# Side-chain changes in a minibinder against a FliL family protein

A tyrosine on a β-strand marks the site examined here, a stretch of sheet with helical arginines nearby. The target was a flagellar basal body-associated FliL family protein from Saccharospirillaceae, and the binder had 63 residues. All complexes were modeled, and all binding outcomes were predicted from them rather than measured.

Target sequence: MLPLSHIVKPFHLLSLAGMLCFCLSLPAGAEDAVATGPTYVELEPSFTINYGEGSRLRYLQASISLLVPDGKAALEVSTHSDAIRHEIIMLISAQDRETLTSTTGRSELQTQLLEQIQGYMEQETGAPQVDRVLFTAFVIQG

Starting binder: QYMIYLDFYENLDKAGKRRMYERNLKFLKEVRDRLDDDDDNKDFLADLDAMIKDTEEKIKALQ

Structure prediction before any mutation:
Amino acid sequence: MLPLSHIVKPFHLLSLAGMLCFCLSLPAGAEDAVATGPTYVELEPSFTINYGEGSRLRYLQASISLLVPDGKAALEVSTHSDAIRHEIIMLISAQDRETLTSTTGRSELQTQLLEQIQGYMEQETGAPQVDRVLFTAFVIQG
Amino acid sequence: QYMIYLDFYENLDKAGKRRMYERNLKFLKEVRDRLDDDDDNKDFLADLDAMIKDTEEKIKALQ
């Protein structure tokens, strides 16, 4: 029997609870609590994108979410969020107004974004990572 | 002329619905804050304010 084990218990009553939380205070603790099934990753902040031709200023604002299969995919998306954001901006800004204002056009655009993001993620991480792209809110200047 | 579209996820629990409405509310307020309060925007601002109020009431109903 080790007498020091009994002394250590009383010395660390408060700090043991705090130390366990602090040992997990690094990102690993948050990652361990990540969902094991499909979840939505919202791309924050919302998107403000200029589009169209010529000198006429037009903009849209969109809230975009990605459906991912698990928490590991959510981490990969978060790690690559700037590149994903760039892909979204480039594709949306190239669209005409008729596409952006029609339900069919927005649905086709979501499919195009999905394929483009999946291609990027496959190249960078070895897997597509994203199952769907959703425009959860969308305002467009007509 | 402005147009606004909101989509809602299906099959969310109470906490998921609250987060969705809170996100939508934040988006609506950001749109509101970017618009000038002039005659050209009057009808859209009225619609936007109604959507904000409706979203706030839905959040309150889930508390």

Initially, the binder's strand paired with the target's backbone between T136 and G142, while its first helix lay across the sheet. Changed positions always belong to the binder.

## Candidate 1

R to G at position 23 accompanied R to E at position 34, both in the first helix. R23 had salt-bridged target E42 and contacted T136, while R34 grazed target T48, Y59 and Q61. The changes made for a worse predicted binder and were discarded. The pose shifted, E34 hydrogen-bonded to target Q61, and G23 scarcely reached target E42. Glycine may have cost both packing and helix stability.

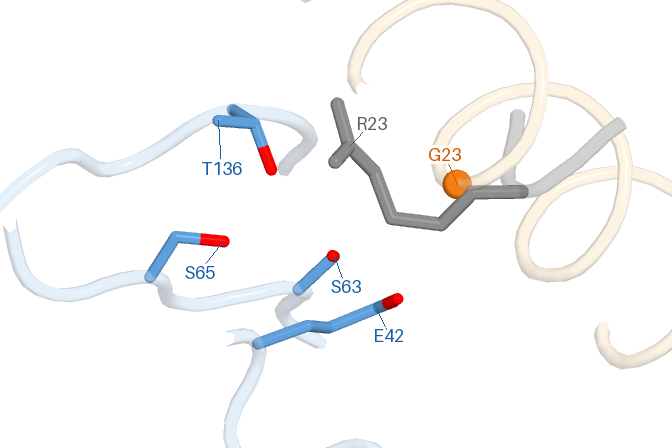
R to G at position 23 near target E42 and T136, with the old side chain gray, the new orange and target residues blue. The close-ups each come from a single predicted structure, whose polar contacts are dashed; the text goes by what most predictions agree on, which may be fewer bonds.

## Candidate 2

N to K at position 24 came with F to L at position 27. N24 had brushed target T136, and helical F27 covered target S46, Q61 to S63 and A137 to F138 and V139. With these in place, predicted engagement was far worse than by the working design. No reliable pose emerged; leucine was perhaps too small for this broad patch.

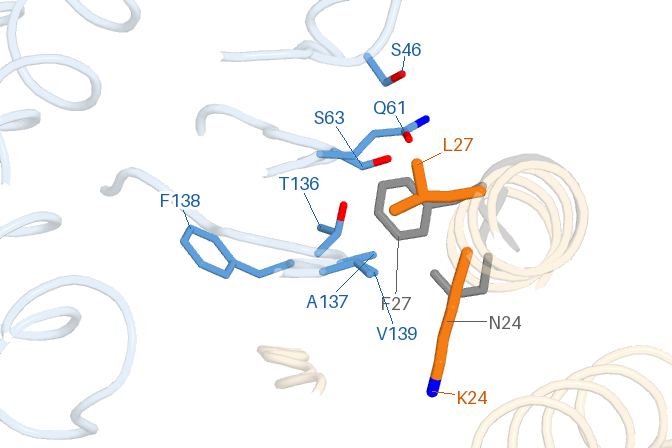
The changes at positions 24 and 27 near target Q61, T136 and V139.

## Candidate 3

Q to N at position 1 joined I to Q at position 4. Q1 had bonded to target G142 backbone to backbone, and strand residue I4 rested on target V139. The pair was predicted to be unfavorable. The binder could not be placed reliably, possibly because polar glutamine suited the valine poorly.

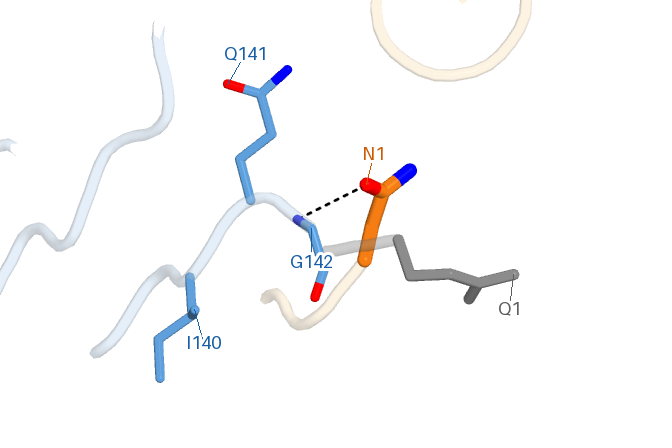
Q to N at position 1 near target G142.

## Candidate 4

L to K at position 6 was paired with E to K at position 30. L6 had contacted target A137, and E30 hydrogen-bonded to target S46 and Q61. Relative to the working design, this was a far poorer predicted binder. Its pose was uncertain; lost nonpolar packing or the charge reversal could have been responsible.

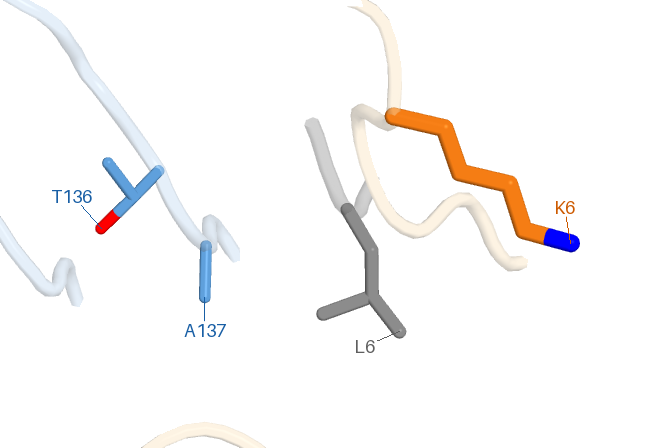
L to K at position 6, laid onto the earlier pose, near target T136 and A137.

## Candidate 5

Q to E at position 1 and Y to F at position 9 altered loop residues. Q1 had bonded to target G142, while Y9 contacted target Y40 and T136 and hydrogen-bonded to S65. The binder was predicted to bind about as tightly and was not adopted. E1 kept the backbone bond, but F9 had no stable contact. In the shifted pose, a salt bridge from binder K26 to target E44 perhaps offset the one lost between binder R23 and target E42.

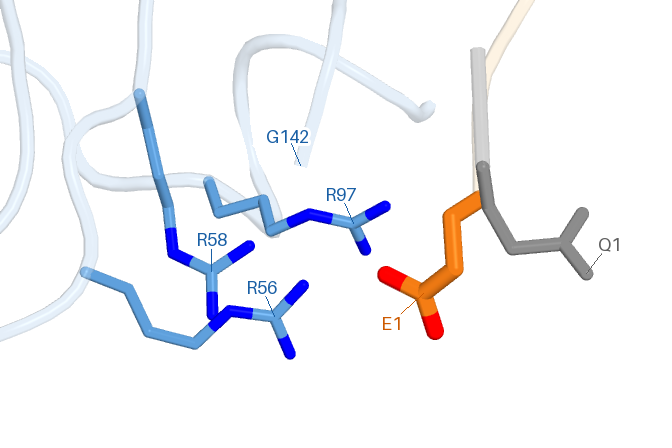
Q to E at position 1 near target R97 and G142.

## Candidate 6

R to I at position 23 came with N to R at position 24. R23 had engaged target E42 and T136, the latter also brushed by N24. Predicted binding improved, and this became the working design. I23 kept both contacts without the salt bridge, and R24 settled against target T136. The pose shifted, bringing binder R19 and M20 onto target Y40, so broader helix packing may explain the gain.

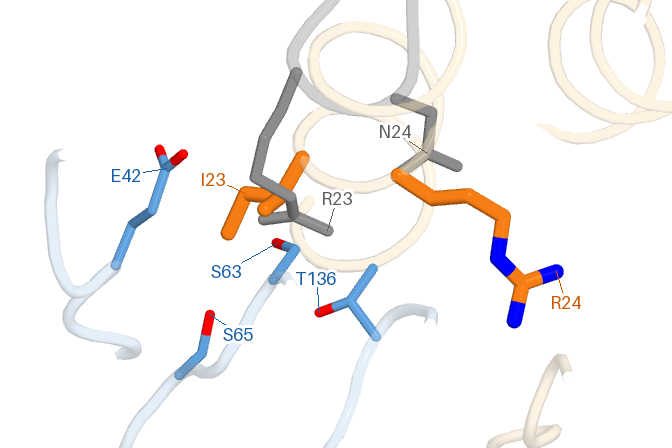
The changes at positions 23 and 24 near target E42 and T136.

## Candidate 7

G to S at position 16 accompanied F to M at position 44, in the second helix. G16 had grazed target Y40, and F44 lay against target V139. The changes left predicted binding essentially unchanged and were dropped. S16 met target Y40 and M44 moved to target Q141, while binder M20 lost target L134, apparently an even trade.

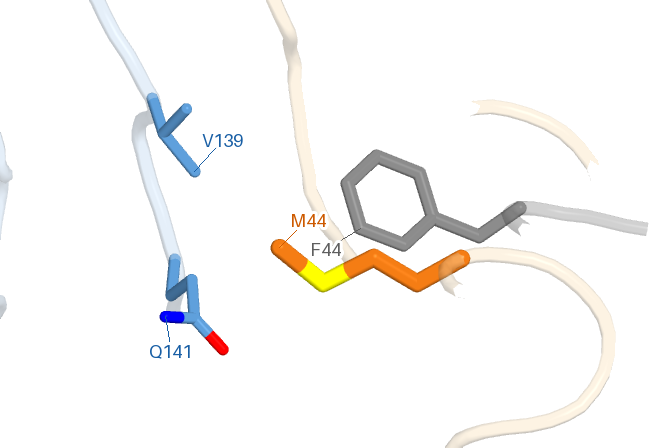
F to M at position 44 near target V139 and Q141.

## Candidate 8

M to E at position 3 joined R to V at position 19. M3 had paired with the backbone of target I140, and R19 leaned on target Y40. The modeled target was engaged better than by the working design, and both changes were kept. Those contacts persisted, and E3 added a salt bridge to target R97, a plausible source of the gain.

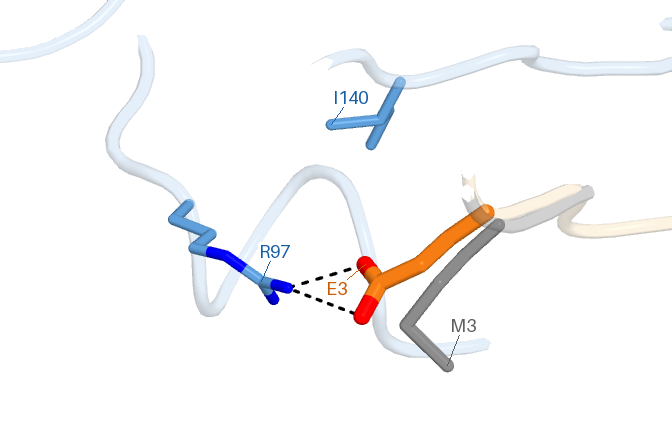
M to E at position 3 near target R97 and I140.

## Candidate 9

N to G at position 11 came with V to R at position 19. Loop residue N11 had skimmed target R132, and V19 contacted target Y40. The pair had no clear predicted effect and was not kept. Both contacts remained. Tolerance of arginine at 19 suggested that E3 had supplied the preceding gain.

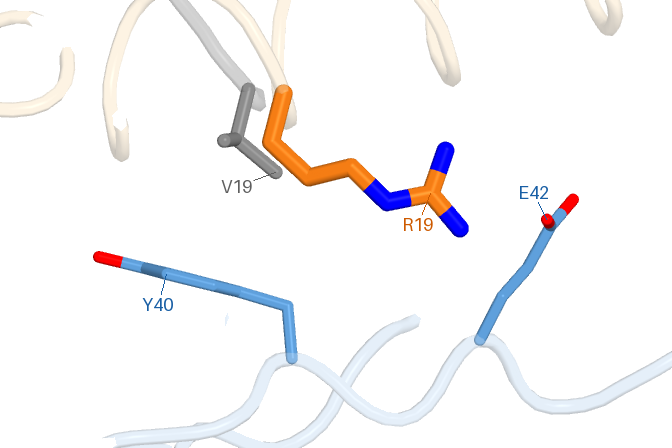
V to R at position 19 near target Y40 and E42.

## Candidate 10

Y to H at position 2 and Y to P at position 5 altered the strand. Y2 had contacted target Q141, while Y5 touched target T101 and I140 and paired with the F138 backbone. Relative to the working design, this was a much poorer predicted binder. H2 made only glancing contacts, and binder E3 lost its salt bridge and backbone bond. P5 touched target A137 and F138 but, lacking an amide hydrogen, probably disrupted strand pairing.

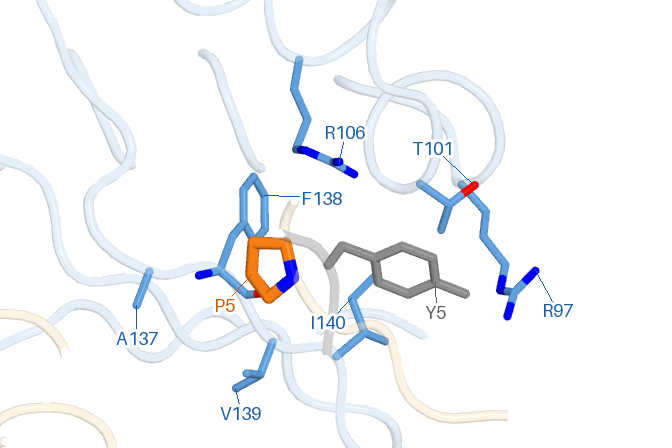
Y to P at position 5 near target T101, F138 and I140.

## Candidate 11

E to P at position 10, in a loop, accompanied M to A at position 51, in the second helix. Neither residue had contacted the target consistently. The binder was predicted to bind more tightly and became the working design. The new residues also stayed clear of the target, and mixed gains and losses elsewhere did not explain the result.

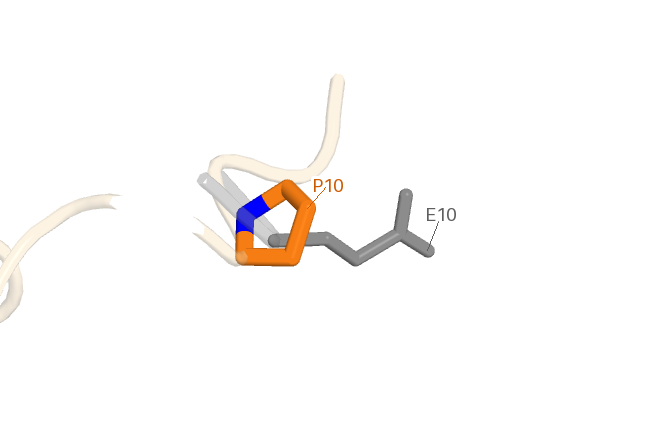
E to P at position 10, with no target residue close enough to draw.

## Candidate 12

L to M at position 12 came with F to L at position 27. L12 had touched target Y40, and F27 spanned the sheet around target A62. Predicted binding deteriorated sharply. M12 kept its contact, but L27 lost target S46 and V139, suggesting that leucine could not match the ring's reach.

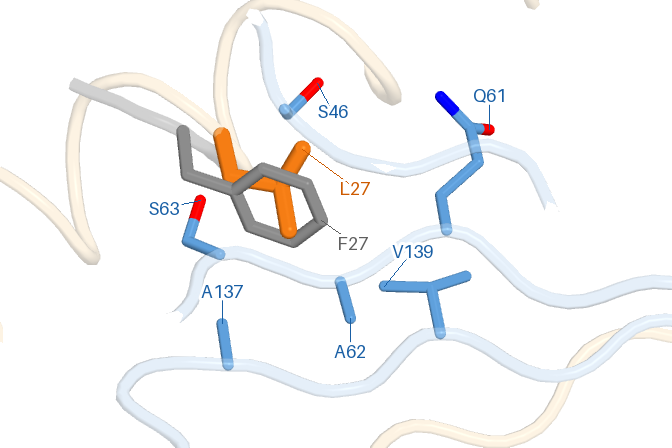
F to L at position 27 near target S46, A62 and V139.

## Candidate 13

I to V at position 23 joined R to Q at position 24. I23 had contacted target E42 and T136, and R24 hydrogen-bonded to the latter's backbone. The changes made for a comparable predicted binder and were set aside. Q24 preserved the bond, while V23 retained only target E42. New contacts from binder D7 to target F135 and T136 may have compensated.

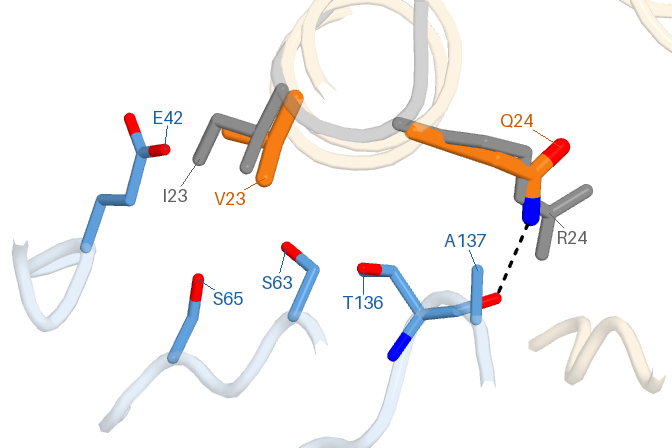
The changes at positions 23 and 24 near target E42, T136 and A137.

## Candidate 14

Y to S at position 2 accompanied R to L at position 34. Y2 had rested on target Q141, and R34 hydrogen-bonded to target Q61. Predicted engagement roughly matched that of the working design, which was retained. S2 hydrogen-bonded to target Q141 and L34 only grazed target Q61, suggesting that neither original side chain was essential.

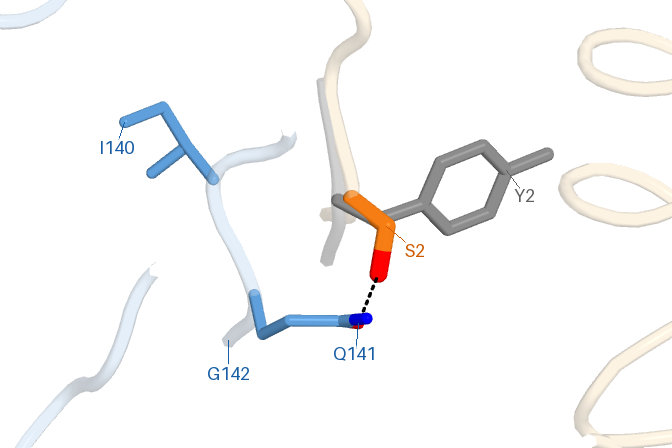
Y to S at position 2 near target Q141.

## Candidate 15

V to Q at position 19 came with F to L at position 27. V19 had touched target Y40, and F27 covered its usual patch. The combination was predicted to be strongly unfavorable. Q19 added a bond to the backbone of target Y40, but L27 again missed target S46 and V139. As the change shared by three large losses, leucine was the likely cause.

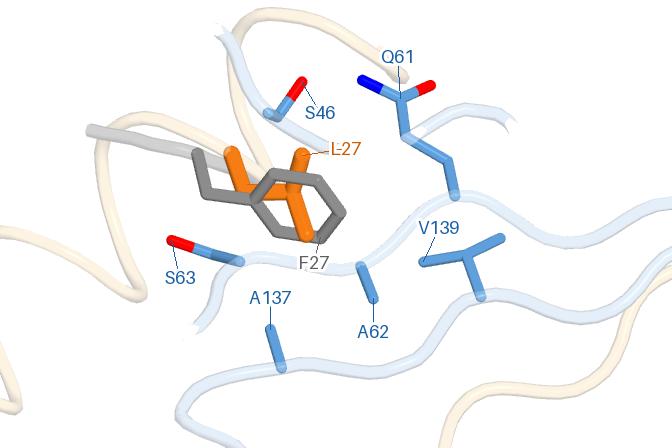
F to L at position 27 near target S46, Q61 and V139.

## Candidate 16

Y to F at position 9 joined I to R at position 23. Y9 had contacted target L134 and the F135 backbone, and I23 touched target E42 and T136. Relative to the working design, this was a better predicted binder, and it was carried forward. F9 made only light contacts, while R23 salt-bridged target E42 and hydrogen-bonded to target S65 and the Y40 backbone. This network, richer than at the start, may explain why arginine suited a position it had vacated in candidate 6, although neither change was tested alone.

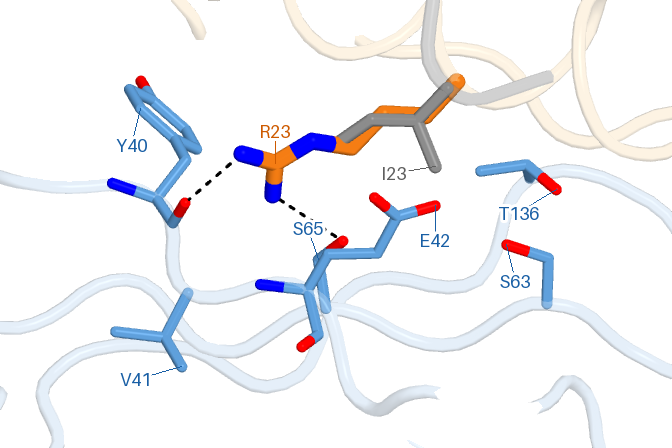
I to R at position 23 near target Y40, E42 and S65.

## Candidate 17

Y to H at position 2 accompanied L to E at position 6. Y2 had contacted target Q141, and the L6 backbone bonded to target R106. The binder was predicted to bind less tightly. H2 kept its contact, but E6 held none steadily, and binder D7 lost its backbone pairing with target T136. As in candidate 4, a charge at position 6 may have unsettled the strand.

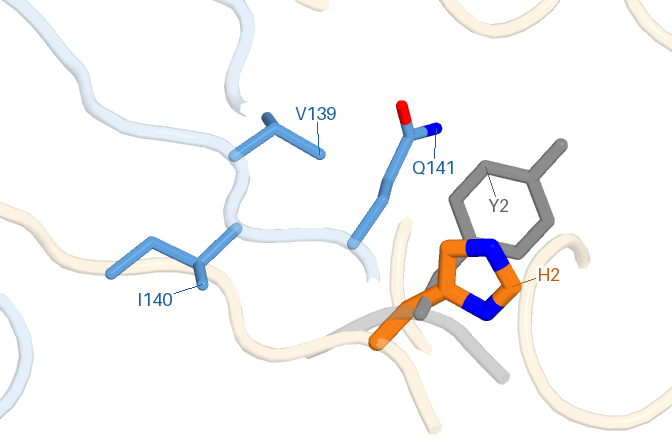
Y to H at position 2 near target Q141.

## Candidate 18

Q to M at position 1 came with E to L at position 3. Q1 and E3 had paired with target G142 and I140, and E3 also salt-bridged target R97. Predicted binding deteriorated. Both backbone bonds survived but the salt bridge did not, consistent with a preference for an acid at position 3.

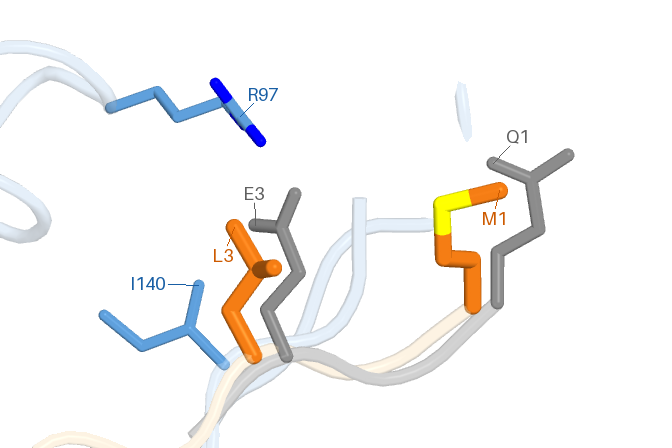
The changes at positions 1 and 3 near target R97 and I140.

## What the predictions favor

Candidate 16, which also inherited changes from candidates 6, 8 and 11, was the best design. It had a confidently modeled interface and was predicted to bind far better than the starting binder.

Final binder: QYEIYLDFFPNLDKAGKRVMYERRLKFLKEVRDRLDDDDDNKDFLADLDAAIKDTEEKIKALQ

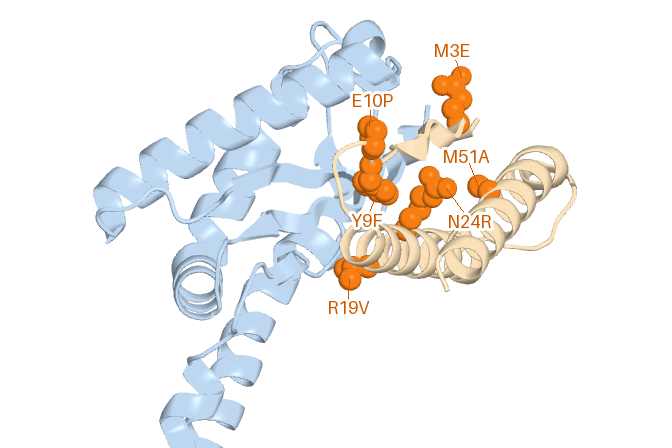
The final complex, with the target pale blue, the binder pale orange and side chains that differ from the start as orange spheres.

The predictions favor a binder strand paired through positions 3, 5 and 7 with target I140, F138 and T136, with acids at 3 and 7 facing target R97 and R106. On the helix, they favor phenylalanine at 27 to span the sheet and, where the pose allows, arginine at 23 to reach target Y40, E42 and S65. Nonpolar side chains at 12 and 20 cover target Y40, while position 19 accepts valine or arginine.

Because changes came in pairs, individual liabilities are inferred. The predictions argue most clearly against leucine at 27, and also against proline at 5, charge at 6, glycine at 23 and loss of the acid at 3.